The site on UmuD, an SOS mutagenesis protein from Komagataeibacter, poses a mixed chemical problem. It is built largely from beta strands, with polar backbone groups lying among aliphatic, aromatic and charged side chains, and a binder has to compensate for whatever water it strips from them.

Target sequence: MSGAYAGDRTTGFASPASDSTEGPIDLSEALDLHRPNRYPVRVVGDALAARGILHGDILIVDTAARPQSGCVVVARWQDQTIVCEITRQRGAWWLRSGKGQDAQMHPLDPAHDSEVWAVVAALVRMKI

Starting 64-residue minibinder: GIVVRVPQGTPPFEAMALVRRFARERGLEIEPVLEVDEETRRAEPIVYYRDGGELRPLTILYEN

Structure prediction before any mutation:
Amino acid sequence: MSGAYAGDRTTGFASPASDSTEGPIDLSEALDLHRPNRYPVRVVGDALAARGILHGDILIVDTAARPQSGCVVVARWQDQTIVCEITRQRGAWWLRSGKGQDAQMHPLDPAHDSEVWAVVAALVRMKI
Amino acid sequence: GIVVRVPQGTPPFEAMALVRRFARERGLEIEPVLEVDEETRRAEPIVYYRDGGELRPLTILYEN
């Protein structure tokens, strides 16, 4: 599709990363998959459905991203890997696991044997 | 089965990246997944490979 920017977008020149900001959609570029820290993984199970992540979805996880409050993260806690939200409360970071009234809060710090391994940066759903 | 050896202490998603490189070099079809338990929220990063028509879990062995 040639959109409203017939002049300045990708015009057939082979300029690697920077020329695709306004050109045709390149999913590898849009999902930043050239970075060594970004990994597509498929979700199995419905544990994350309340957060809008469904069985069969593809997550792009980023092991170098700095988490922000409200992000979904993959974290180590008590020698386990968990998928949870991260939140900032009163100057401290917390891992929030669970739904609604049953949510559990775990401190994010080295003294509690917890750390973020990756941030979920994007979601791809092939079938709606 | 297929075993991929990685250095002890390799973080899980970095280990998955090493497996992806291993598979690419050999033409092995793989599917990385994140299995999440609904009750515990525990997640297991697993790489499956295709053997004939079936997906089988690939073993990641951590070694010094």
């Amino acid at each position: 599709m040639s959109g409203a920017y017939a002049g300045d977008r990708t015009t057939g020149f082979a300029s690697p990363a920077s020329d695709s900001t306004e050109g045709p959609i390149d999913l590898s570029e849009a999902l930043d998959l050239h970075r060594p820290n970004r990994y597509p993984v498929r979700v199995v199970g419905d544990a994350l459905a309340a957060r809008g992540i469904l069985h069969g979805d593809i997550l792009i996880v980023d092991t170098a991203a700095r988490p922000q409050s409200g992000c979904v993260v993959v974290a180590r806690w008590q020698d386990q890997t968990i998928v949870c939200e991260i939140t900032r409360q009163r100057g401290a970071w917390w891992l929030r696991s669970g739904k609604g009234q049953d949510a559990q809060m775990h401190p994010l710090d080295p003294a509690h044997d917890s750390e973020v391994w990756a941030v979920v940066a994007a979601l791809v759903r092939m079938k709606i | 089965g297929i075993v991929v050896r990685v250095p002890q202490g390799t973080p899980p998603f970095e280990a998955m990246a090493l497996v992806r490189r291993f598979a690419r070099e050999r033409g092995l079809e793989i599917e990385p997944v994140l299995e999440v338990d609904e009750e515990t929220r525990r997640a297991e990063p697993i790489v499956y490979y295709r053997d004939g028509g079936e997906l089988r879990p690939l073993t990641i062995l951590y070694e010094n």

All structures and effects here came from computation, not from experiment. Mutations are always in the binder, and target residues are marked as such.

## E39R

Binder loop residue E39 had no consistent contact with the target. E39R greatly improved predicted binding and was kept. The arginine only grazed target V44, so its own contacts do not explain the gain. The binder did shift: its R20 gained hydrogen bonds to the backbone of target R35 and P36, and its M16 replaced its A17 against target Y39, while its E31 and P32 let go of target R42.

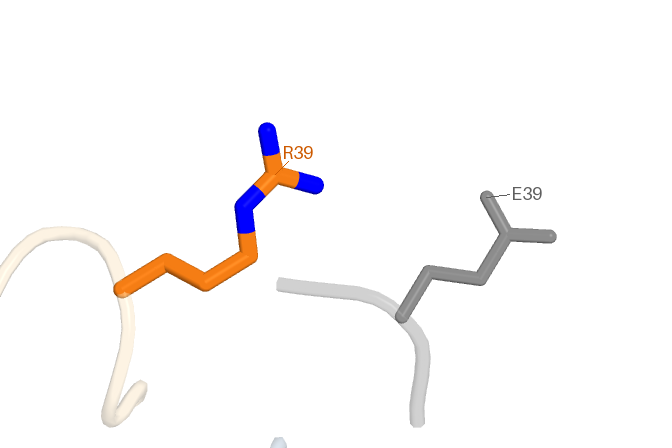
E39R, with the old side chain in gray and the new in orange; target residues, blue in other close-ups, are too distant to be drawn. Dashes in these pictures mark polar contacts in a single prediction; the discussion ignores those that don't recur across predictions.

## F13H and L34F

In the binder helix, F13 rested on target W117, while binder L34 paired backbones with target P40 and R42 and touched target V41 and W117. Here the two mutations sharply lowered predicted binding, and no reliable pose emerged. A more polar ring at 13 or extra bulk at 34 could have been responsible.

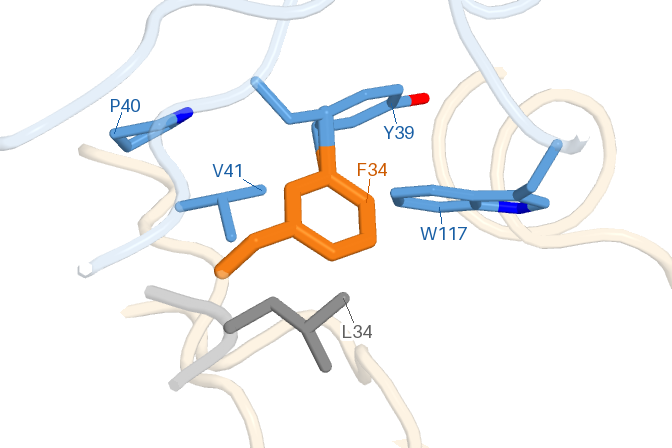
L34F beside target Y39, P40, V41 and W117.

## D37Q

D37, in the binder's second strand, lay against target V44. The D37Q mutant was predicted to be far looser than the best design so far. It could not be placed with confidence, and the old contact does little to explain that. Aspartate often stabilizes turns, so it may have been shaping the next loop.

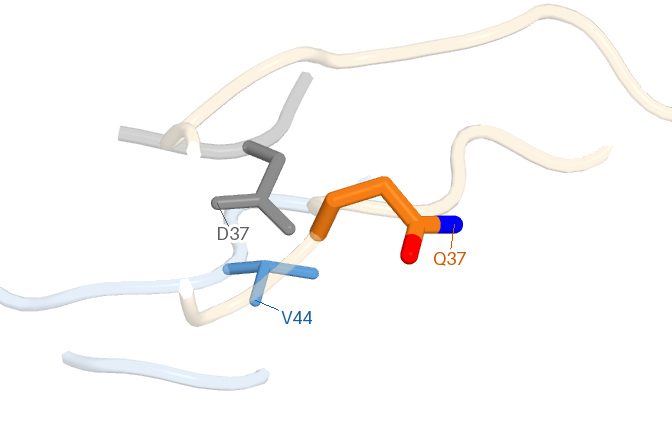
D37Q overlaid on the earlier pose, next to target V44.

## P11N and V33I

Binder P11 had no stable partner, and binder V33 sat against target P40, V41 and R42. After P11N and V33I, the binder showed a gain in computed affinity, and both were carried forward with E39R. N11 reached target W117, I33 kept the valine's partners, and binder F13 picked up target V41. Fuller packing probably helped, though neither mutation was tested alone.

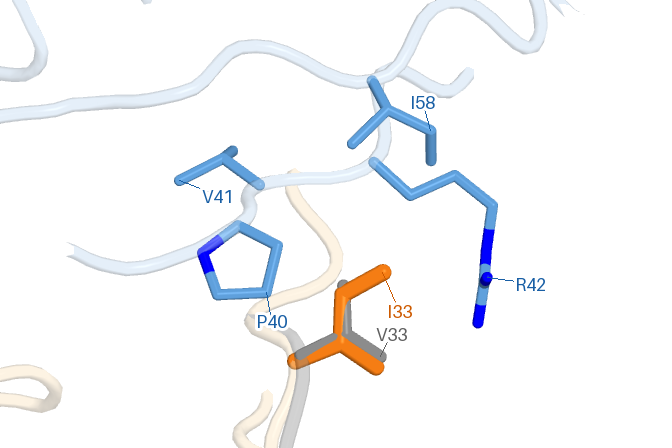
V33I among target P40, V41, R42 and I58.

## E35D

Binder strand residue E35 formed a salt bridge with target R42 and leaned on target V44. E35D greatly weakened modelled binding. Aspartate kept the salt bridge but lay against target R42 instead of V44. That suggests charge alone was not enough, and that glutamate's extra methylene let it serve both neighbours.

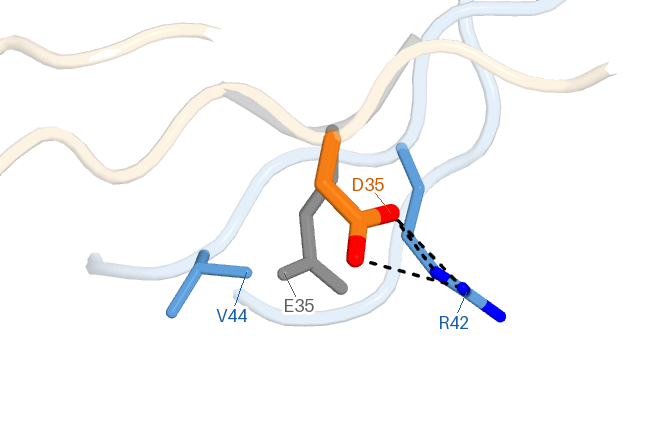
E35D with target R42 and V44.

## R39A

Binder R39 only brushed target V44. Here R39A lowered predicted binding by a wide margin. Alanine made no lasting contact, and binder I33 lost target V41. Since both alanine and glutamate fared much worse, arginine seems to offer more than the removal of a negative charge, perhaps through electrostatics or loop shape. The contacts leave this open.

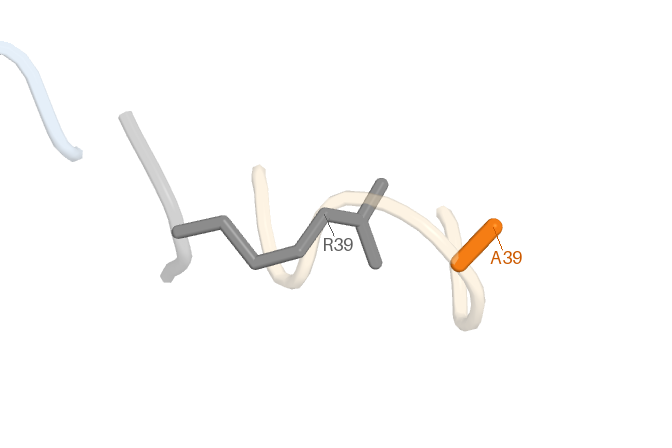
R39A, with the old binder overlaid on the new pose and no target residue near enough to draw.

## F13W

By now binder F13 was nestled among target Y39, V41, V61, T63, V74, W117 and A118. The F13W mutant was predicted to be looser than the best design so far. Tryptophan lay against target A75, R76, E115 and W117, and binder N11 and P12 lost target W117, although binder I33 and L34 gained target I58 and W117, respectively. The indole was probably too large for the hydrophobic pocket.

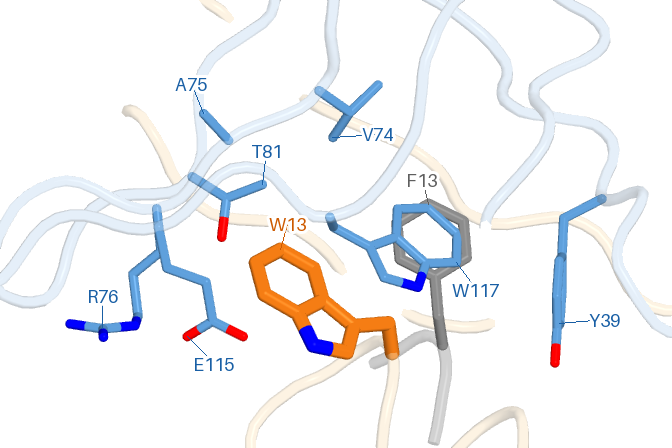
F13W with target Y39, V74, A75, R76, T81, E115 and W117.

## R41L

In the binder's third strand, R41 hydrogen-bonded to target Q80, S97 and Q104, touched target Q80 and I82, and paired backbones with target T81. After R41L, the binder showed a loss in computed affinity. Leucine preserved the backbone pairing and the contact with target Q80. Its side chain cannot form hydrogen bonds, which likely made it a poor match for this polar patch.

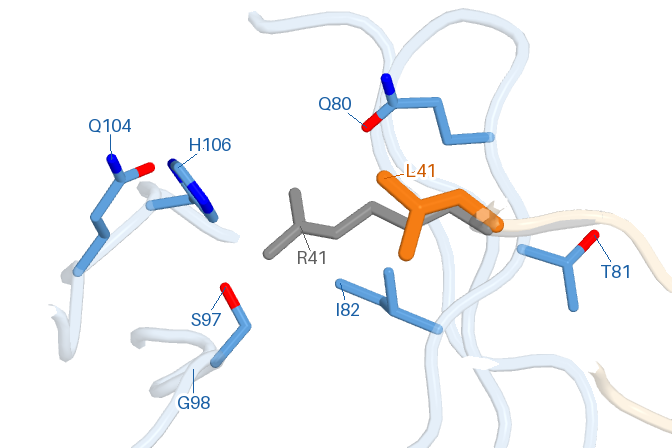
R41L near target Q80, T81, I82, S97 and Q104.

## L34E

Binder L34 covered target V41 while its backbone bonded to target P40 and R42. L34E severely weakened predicted binding, leaving no trustworthy pose. Burying a carboxylate against valine is costly and may have disrupted the strand pairing.

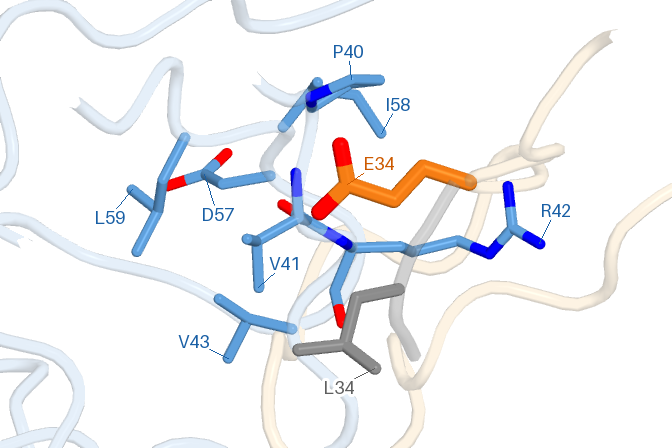
L34E overlaid on the earlier pose, among target residues including P40, V41, R42 and D57.

## N11Q and R42E

Binder N11 touched target W117, and the binder's own R42 just reached target T81. Here N11Q with R42E lowered modelled binding. Q11 only skimmed target R76, and E42 stayed marginal at target T81. Binder R20 lost its bond to target P36, while binder I33 gained target I58. Either leaving the tryptophan or reversing the charge could account for the drop.

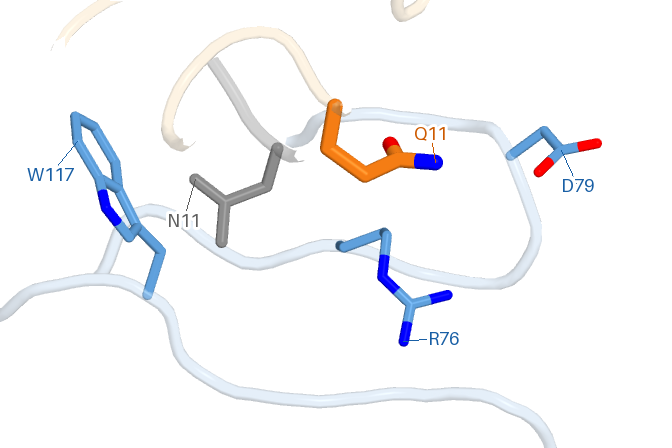
N11Q with target R76, D79 and W117.

## P12I and M16I

In the binder helix, P12 lay on target W117 and M16 on target Y39. The double isoleucine mutant was predicted to be much looser than the best design so far. Both positions kept their partners, but binder R20, I33 and V36 lost target P36, V41 and T81, respectively. Beta-branched side chains may have changed how the helix sat, with effects spreading to the strand.

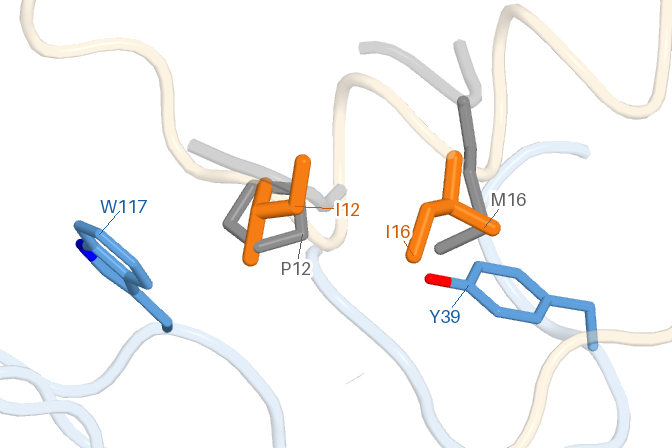
P12I and M16I beside target Y39 and W117.

## F13Q and E35S

Binder F13 filled the hydrophobic pocket, and binder E35 engaged target R42 and V44. After F13Q and E35S, the binder showed a large loss in predicted affinity, with no dependable pose. Giving up both the ring and the salt bridge was the likely cause, though their shares cannot be separated.

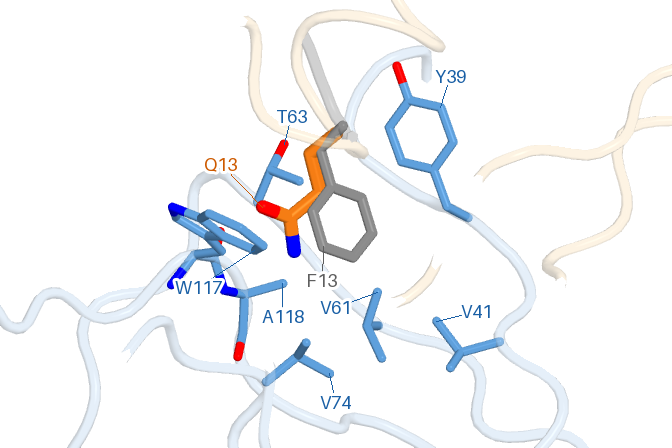
F13Q overlaid on the earlier pose, among target Y39, V41, V61, T63, V74, W117 and A118.

## F13Y

F13Y added a hydroxyl to the binder ring that sat among target V41, V61, V74 and their neighbours. It greatly weakened computed binding. Tyrosine lay against target R76, T81 and W117 and hydrogen-bonded to that threonine. The pocket apparently offered the hydroxyl too little room or no partner, so the ring settled elsewhere.

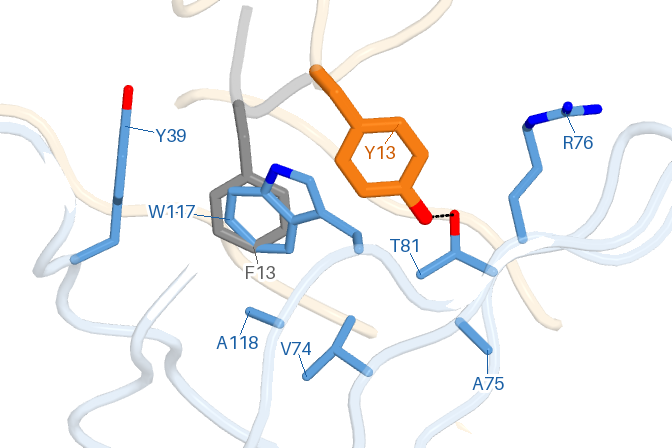
F13Y with target residues including Y39, V74, R76, T81 and W117.

## R20Q and I46T

Binder helix residue R20 hydrogen-bonded to the backbone of target P36 and R38 and rested on target Y39, whereas binder I46, in the third strand, had no regular contact. Here R20Q with I46T steeply lowered predicted binding, and the pose became uncertain. Glutamine probably lacked the reach for those carbonyls, but threonine may also have unsettled the binder's fold.

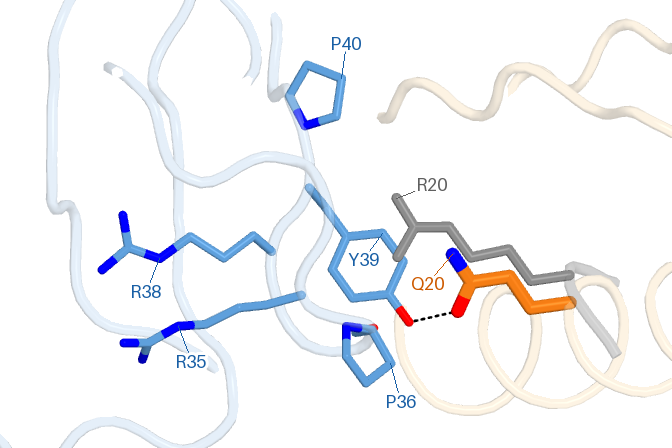
R20Q beside target R35, P36, R38, Y39 and P40.

## M16R

Binder M16 lay against target Y39. The M16R mutant was modelled as far looser than the best design so far. Arginine only grazed target V41, and the binder moved. Its R20 lost the backbone of target P36 and R38, and its I33 lost target P40. New contacts from binder N11, A17 and E31 evidently did not compensate. A flexible, uncharged side chain seems to suit this spot better.

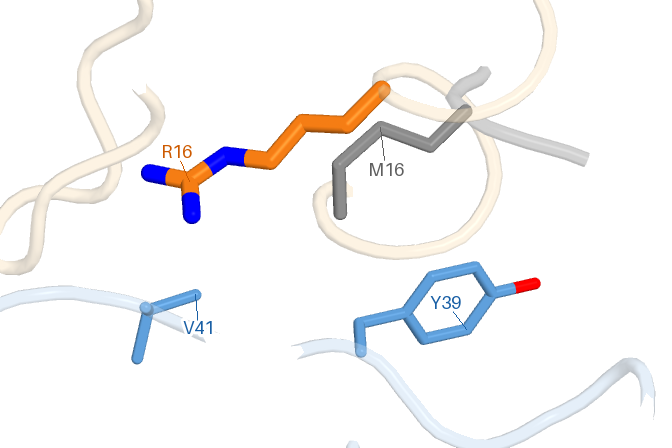
M16R with target Y39 and V41.

## I33K and E35A

Binder I33 touched target P40, V41 and R42, and binder E35 held target R42 and V44. After I33K and E35A, the binder showed a large loss in expected affinity, and no convincing pose was found. Together the mutations removed an acid and added a positive charge near target R42, plausibly turning attraction into repulsion.

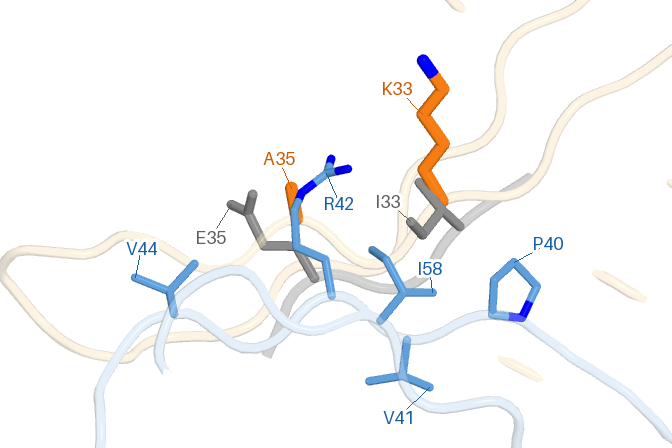
I33K and E35A overlaid on the earlier pose, with target P40, V41, R42, V44 and I58.

## E38S

Binder loop residue E38 lay along target V43, V44, G45 and A47, with a backbone hydrogen bond to target V44. E38S improved predicted binding and was kept. Serine retained that bond and the contact with target A47, and its hydroxyl also bonded to the backbone of target V44. This may have been worth more than glutamate's broader contact, and removing a negative charge near target D46 could have helped too.

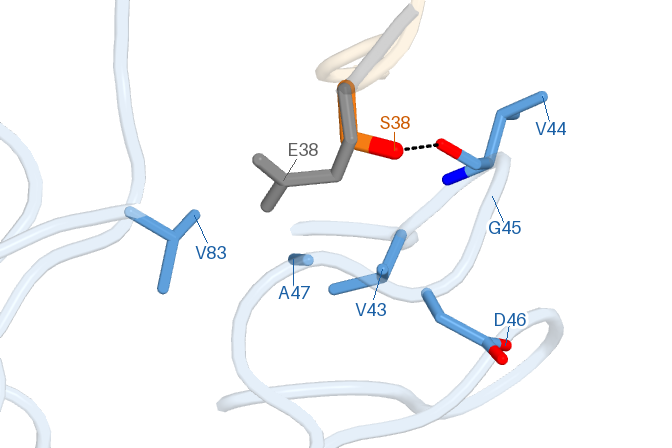
E38S among target V43, V44, G45, D46, A47 and V83.

## What this target wants

The best design overall combined P11N, V33I, E38S and E39R. It was predicted to bind far better than the starting design, with a confidently modelled interface.

Final sequence: GIVVRVPQGTNPFEAMALVRRFARERGLEIEPILEVDSRTRRAEPIVYYRDGGELRPLTILYEN

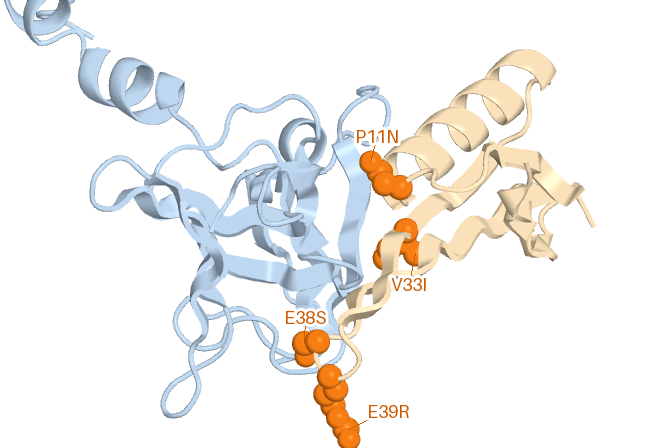
The final complex, with the target in pale blue, the binder in pale orange and the mutated side chains as orange spheres.

The predictions favor a binder strand that pairs with the target backbone at P40, R42 and V44. On the binder, that went with aliphatic residues at 33, 34 and 36, a full-length glutamate at 35 for target R42, and a small hydrogen-bonding serine at 38. Aspartate at 37 and arginine at 39 were also strongly preferred over the alternatives tried, for reasons the contacts do not reveal.

In the binder helix, they favor phenylalanine at 13 for the hydrophobic pocket and methionine at 16 against target Y39. Binder N11 and P12 on target W117, and binder R20 reaching the target backbone, also look useful, though these were only changed in double mutants. On the third strand, arginine at 41 suits the polar patch around target Q80 and Q104.

The predictions argue against larger or more polar rings at binder position 13, arginine at 16, an acid at 34, a shorter side chain at 35, and a purely hydrophobic one at 41. Even one added hydroxyl or one missing methylene carried a large predicted cost.